A nanobody against a DUF3299 domain-containing protein

The target was a DUF3299 domain-containing protein from Bacteroidota: MRRLLFILFLSIAIPGSAQTKITWTTLQDVRFTEKYSEEEEANFFFPHFGSKVQALEGKEVYLKGYILALDPIDNYYLLSKSPMASCFFCGMGGPETVVELKLVPGSAVFEMDEVATIKGRLKLNDHDIYQCNYILEEAVPYKP

The starting nanobody, numbered sequentially rather than by an antibody scheme, was: EVQLVESGGGLVQAGGSLRLSCVASGISIKRMMLAWYRQPPGNERDWVATIIGNATNYADSVKGRFTVSRDNAKNTLYLQMNSLEPEDTATYYCWDWNTRIWGQGTLVTVSS

Computed backbone of the complex, before any changes:
Amino acid sequence: MRRLLFILFLSIAIPGSAQTKITWTTLQDVRFTEKYSEEEEANFFFPHFGSKVQALEGKEVYLKGYILALDPIDNYYLLSKSPMASCFFCGMGGPETVVELKLVPGSAVFEMDEVATIKGRLKLNDHDIYQCNYILEEAVPYKP
Amino acid sequence: EVQLVESGGGLVQAGGSLRLSCVASGISIKRMMLAWYRQPPGNERDWVATIIGNATNYADSVKGRFTVSRDNAKNTLYLQMNSLEPEDTATYYCWDWNTRIWGQGTLVTVSS
């Protein structure tokens, strides 16, 4: 008589990665078309997000870059691929090279061009022309 | 409706000075990433200067002669132009990187 040992494998659910590292190459997964808005009487570039960044929307990610300190008093910062002097706003690169930071109040104060890794929930913006196309919500400094 | 209106252009002799203004309406200038561009006659628009927060950056051709600044209370961006040269002759535009809005421009003519 062969004894059949049923070993019940209790699958230990190892917690998956809570956050995904992204890079500026990740954020290149977008193309832009120029569209005239009759309502705004202006041209602006509409983003067409690729499937890679769409799959990341709503997920917690972290990204390393240069801080652009627009209005530290009102907690208004961006994260940039490049320092201020060679950033998008000095005519270099495209809109995909900056990320708007919705920092948790009191989580940090930054200086212009400070190098930081920021963790937050990725939001894709294709409709509000007063915000960046890439946004990190509930953003905090991150030390892996 | 967001609008940018430039003023302060005119005719000036070489070595002279002018201050250009760009008045923003429809949004606080604190929310705008503003730059100055210029278009020389018969040429493309060239980047001149950018201000982000308290940080500034300039094209090499204007460093030391031009100063960008802003007055948040007046919702106004300024370009102080000193030691003007005939090569500075252009229509000067302010530009918002966030909304992609141009002003109508103000003409600066520098005579020799």

All structures and effects on binding described here came from computation, not from experiment.

The first step, K30->M/T56->V in the nanobody, was predicted to impair binding. K30 in CDR1 had formed salt bridges with target D71 and D74, while T56 in CDR2 only grazed target M84. The variant could not be placed reliably. Losing the positive charge was a plausible cause, although the two mutations were not separated.

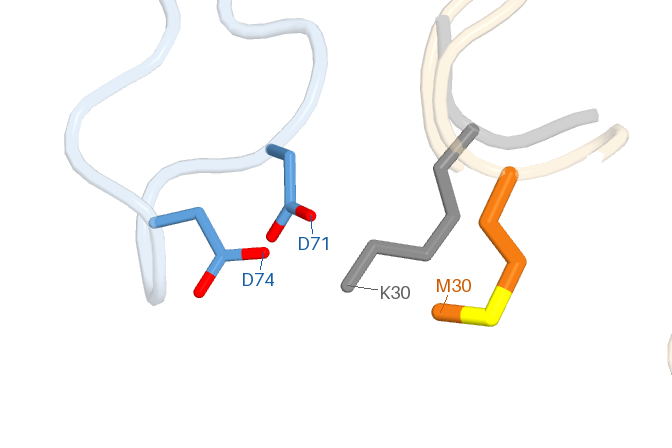
K30->M is shown beside target D71 and D74, with the old side chain gray, the new one orange and target residues blue. Here and below, any dashes link polar atoms that lie close in one sampled model; the discussion ignores those that don't recur across predictions.

With I52->S/R100->E, the nanobody was predicted to bind far worse. I52 in CDR2 had nestled among target L70, M84, F89 and M112, and R100 in CDR3 had rested against target F44. No dependable complex emerged, but a small polar serine would probably cover that hydrophobic patch poorly.

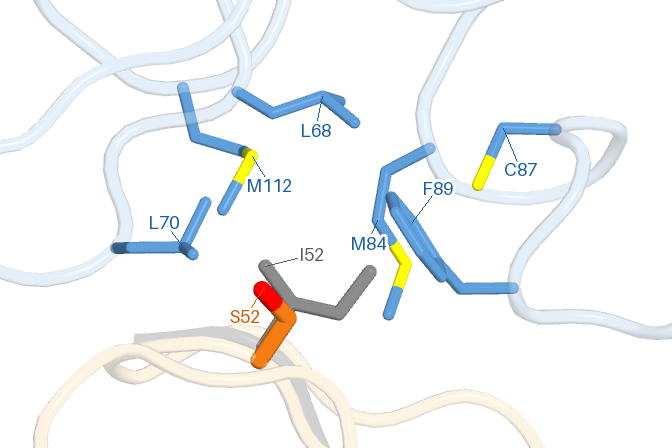
I52->S is laid onto the earlier pose among target L70, M84, F89 and M112.

The CDR2 pair T50->Y/T56->V was predicted to impair binding. T50 had touched target F89 and C90 and hydrogen-bonded to the F89 backbone. Tyrosine may have been too bulky there, though the variant's position was uncertain and T56->V could have contributed.

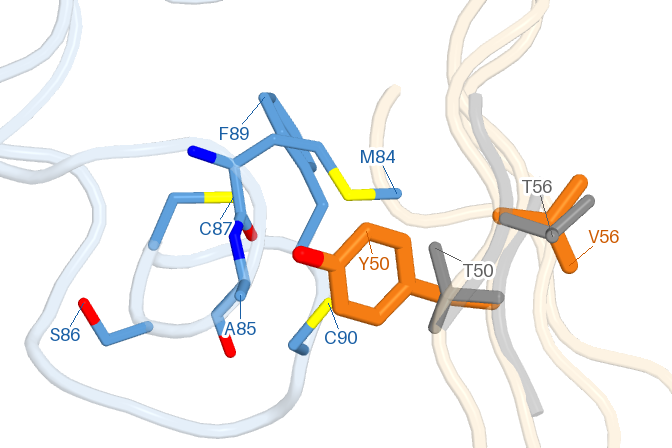
T50->Y/T56->V is overlaid on the earlier pose near target M84, F89 and C90.

Next, T50->K/I52->F gave a design predicted to bind worse. Both original residues had met target F89, and both replacements were larger. Crowding was a reasonable inference, but there was no trustworthy structure to confirm it.

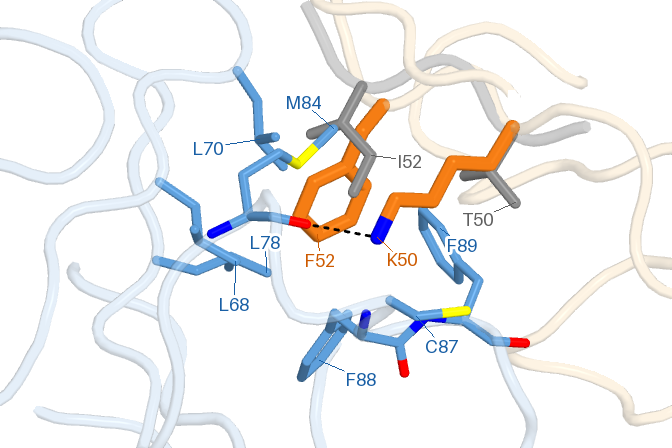
T50->K/I52->F appears with target L70, M84, F88 and F89.

For I52->F/R100->Y, the prediction was worse binding. Aromatic rings replaced the side chains facing the target's hydrophobic patch and its F44, and the binding geometry was left unresolved. As this and the previous step shared I52->F, the patch may have required a particular shape as well as nonpolar character.

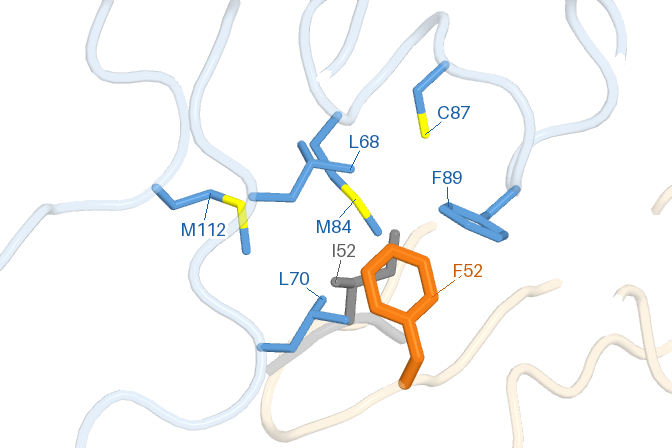
I52->F is shown among target L70, M84, F89 and M112.

I27->Y/N98->L, still made on the starting design, was predicted to improve binding, and the variant became the reference for subsequent steps. In CDR1, Y27 lay against target Y130, which isoleucine had scarcely reached. In CDR3, L98 gave up asparagine's hydrogen bond to the backbone of target Y130 but contacted both Y130 and Q131. Fuller packing around this loop probably outweighed the lost bond, though neither mutation was tested alone.

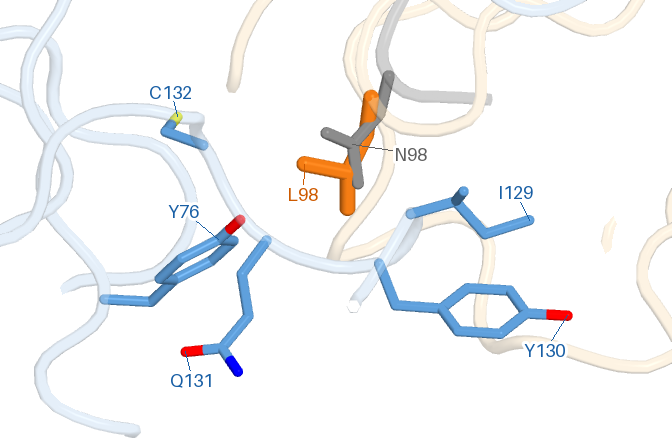
N98->L is shown beside target Y130, Q131 and C132.

The CDR3 pair R100->Q/I101->Y left predicted binding about the same and was not kept. Q100 stayed against target F45 but lost a hydrogen bond to its backbone. Y101, replacing a marginally involved isoleucine, hydrogen-bonded to target E40 and met F44 and I129. Losses elsewhere, including the contacts of binder M33 with target L70 and F89, may have offset these gains.

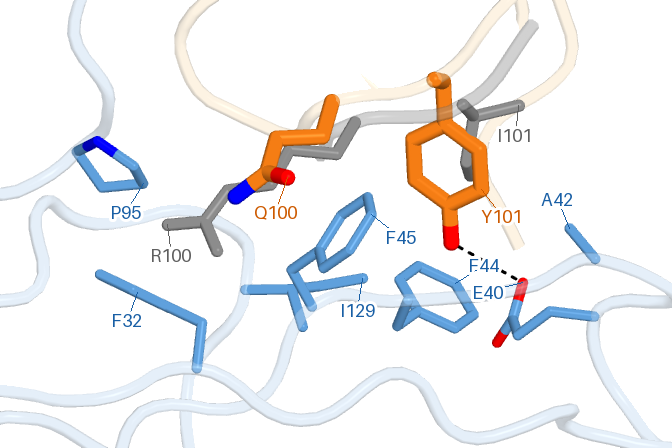
R100->Q/I101->Y appears with target E40, F44, F45 and I129.

The single mutation N57->K in CDR2 was predicted to impair binding. Asparagine had touched target M84, A85 and C90 and hydrogen-bonded to the A85 backbone. In this variant lysine kept neither that bond nor the M84 contact, which may explain the decline.

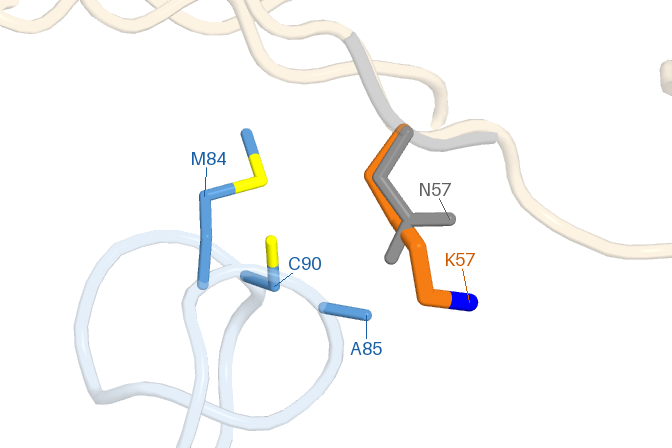
N57->K is shown near target M84, A85 and C90.

With N57->D, the design was predicted to bind far better and became the reference. The contacts did not readily explain this, since aspartate lost the backbone hydrogen bond and only brushed target M84 and C87. The interface may have settled differently: binder K30 gained packing against target D71, and binder M33 against target L68 and F88, although other contacts disappeared.

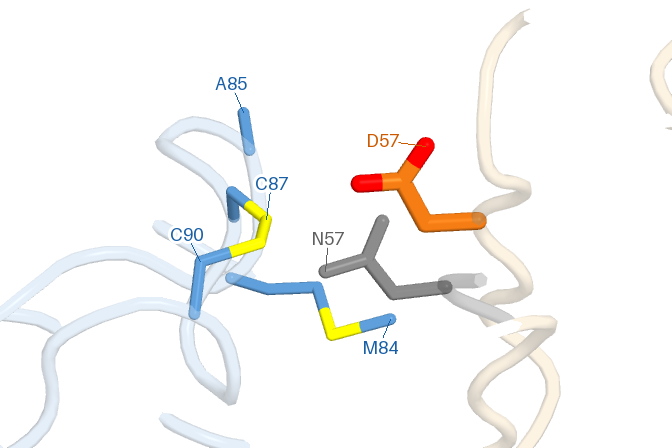
N57->D is shown near target M84, A85, C87 and C90.

R31->W/I52->M was predicted to impair binding greatly. In CDR1, W31 retained arginine's contact with target Y76 and also lay against D71 and D74, acidic residues presumably better matched by a positive charge. M52 covered much the same patch as isoleucine, exchanging target F88 for L68. Binder Y27 also lost a hydrogen bond to the backbone of target Y130. Either mutation could have been responsible.

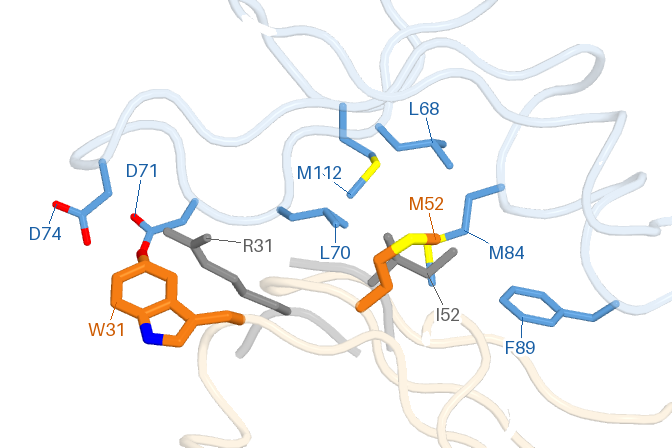
R31->W/I52->M appears with target L70, D71, D74, M84 and M112.

The variant carrying I52->E/T99->Y was predicted to bind far worse. In the reference, I52 occupied the hydrophobic patch and T99 in CDR3 touched target F44. No credible arrangement was found for the variant, but burying a carboxylate among nonpolar side chains would be expected to be costly.

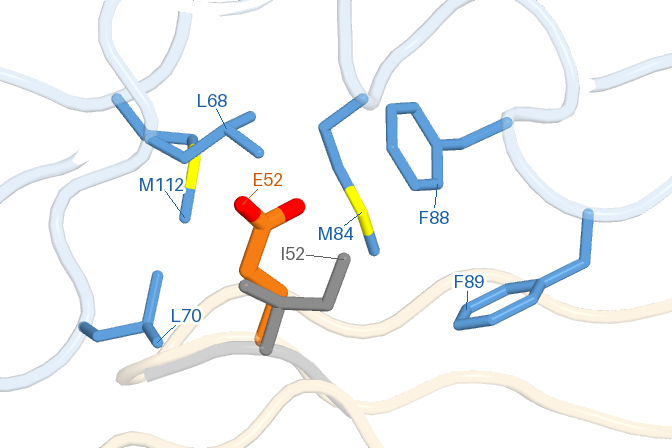
I52->E is laid onto the earlier pose among target L70, M84, F88, F89 and M112.

T50->D/L98->Y made little difference to predicted binding, so the reference stood. D50 kept threonine's contact with target F89 but not with M84. Whereas L98 only skimmed target C132 in this reference, Y98 reached target P95, V98 and C132 and hydrogen-bonded to N133. The added contacts brought no net benefit, perhaps because polar groups must shed water to make them.

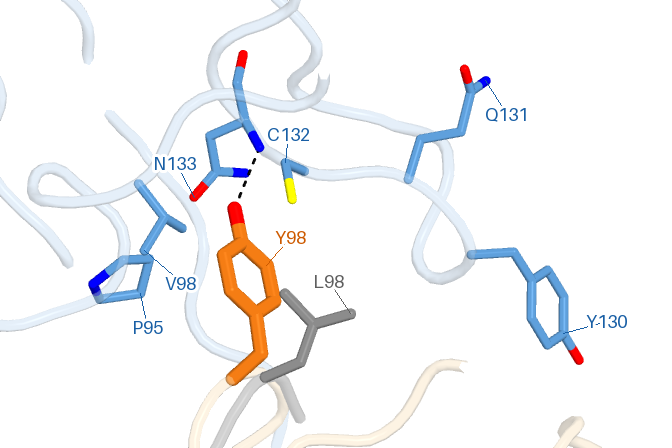
L98->Y is shown with target P95, V98, C132 and N133.

T50->E alone was predicted to bind about as well as the reference and was set aside. Glutamate preserved the contacts with target M84 and F89 and added a hydrogen bond to the F89 backbone. The position thus seemed to tolerate an acidic side chain without profiting from it.

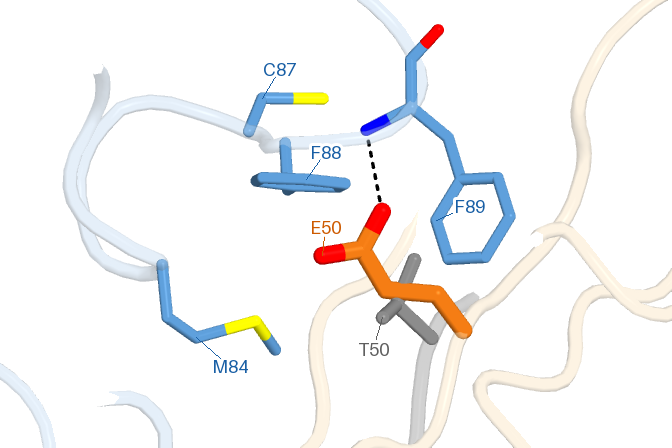
T50->E is shown beside target M84 and F89.

For I52->Y/D57->M, much worse binding was predicted. I52 had been surrounded by hydrophobic target residues, whereas D57 had made only glancing contact. The variant's placement was unreliable, but tyrosine's bulk and hydroxyl may have fitted the patch poorly.

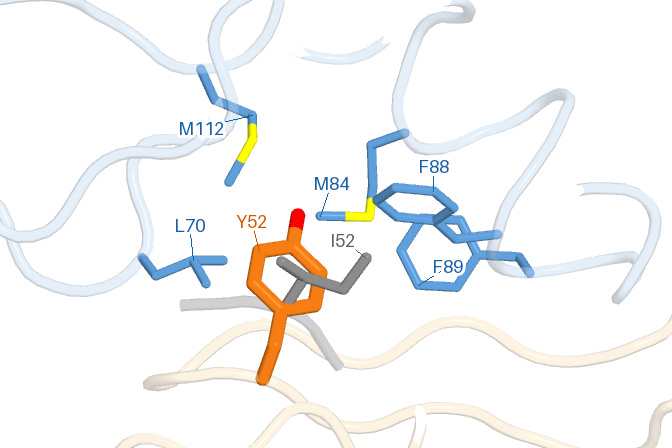
I52->Y is overlaid on the earlier pose among target L70, M84, F89 and M112.

D57->K/T99->L was predicted to improve binding, and both mutations entered the reference. Unlike the loosely engaged aspartate, K57 lay along target M84, A85 and C87 and hydrogen-bonded to the A85 backbone. L99 kept threonine's contact with target F44 and extended to I129 and Y130, while binder V2 gained a backbone hydrogen bond with target E40. This design differed from the unfavorable N57->K variant only by L99, which pointed to leucine as the decisive difference, probably through its reach across those hydrophobic side chains.

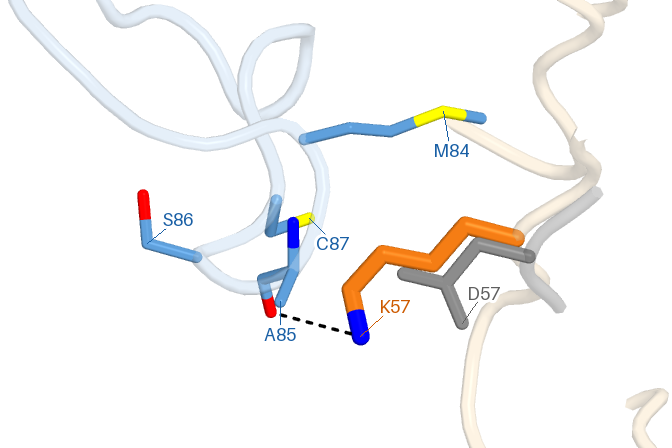
D57->K is shown along target M84, A85, S86 and C87.

Y27->F left predicted binding essentially unchanged and was not adopted. Phenylalanine made lighter contact with target Y130, while binder W97 and R100 gained hydrogen bonds to the backbone of target G93. The tyrosine hydroxyl appeared dispensable in this setting.

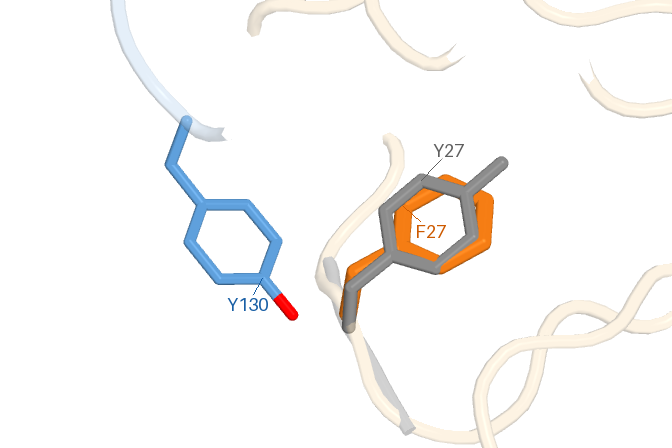
Y27->F is shown beside target Y130.

With L99->R/I101->K, the nanobody was predicted to bind worse. R99 hydrogen-bonded to the backbone of target I129 but gave up leucine's packing against F44, I129 and Y130. K101 remained peripheral, like the isoleucine before it, and binder V2 lost its hold on target E40. One polar bond seemed a poor exchange for the nonpolar contacts, though K101 may have shared the blame.

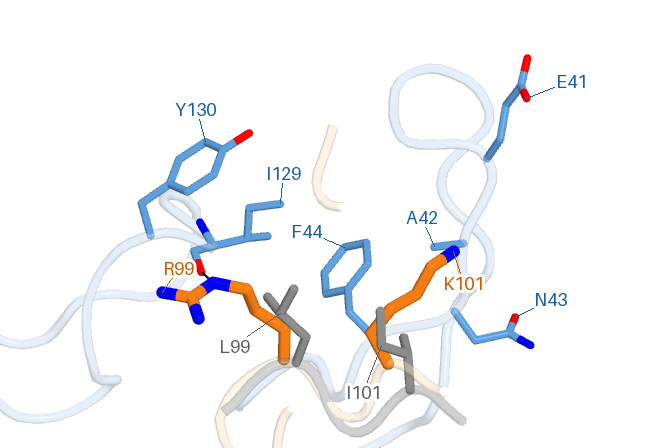
L99->R/I101->K appears with target A42, F44, I129 and Y130.

The best design overall came from the D57->K/T99->L step. It differed from the start by I27->Y/N57->K/N98->L/T99->L and was predicted to bind far better. Its sequence was: EVQLVESGGGLVQAGGSLRLSCVASGYSIKRMMLAWYRQPPGNERDWVATIIGNATKYADSVKGRFTVSRDNAKNTLYLQMNSLEPEDTATYYCWDWLLRIWGQGTLVTVSS

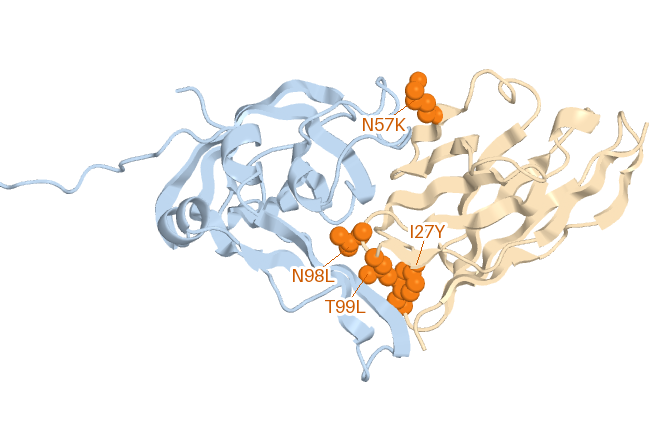
The final complex is shown with the target pale blue, the binder pale orange and the side chains that differ from the start as orange spheres.

The predictions favored a binder that covered two largely hydrophobic regions of the target. At the first, binder M33, W47, T50, W95 and W97 gathered around target F89, and binder I52 met target L70, M84 and M112. Isoleucine looked the safest choice at 52, since every replacement fared worse, although each came with a second mutation. At the second region, around target F44, I129 and Y130, the favored combination was an aromatic residue at binder position 27 with leucines at 98 and 99.

Positive side chains at binder positions 30 and 31 complemented target D71 and D74 in the final model. Position 57 followed no simple charge rule: aspartate was favored on its own, while lysine appeared in an improved design only alongside L99. The predictions argued, mostly from paired mutations, against removing the CDR1 charges, putting tyrosine or lysine at 50, or introducing charge at 52 or 99, and they often gave no reward for extra hydrogen bonds.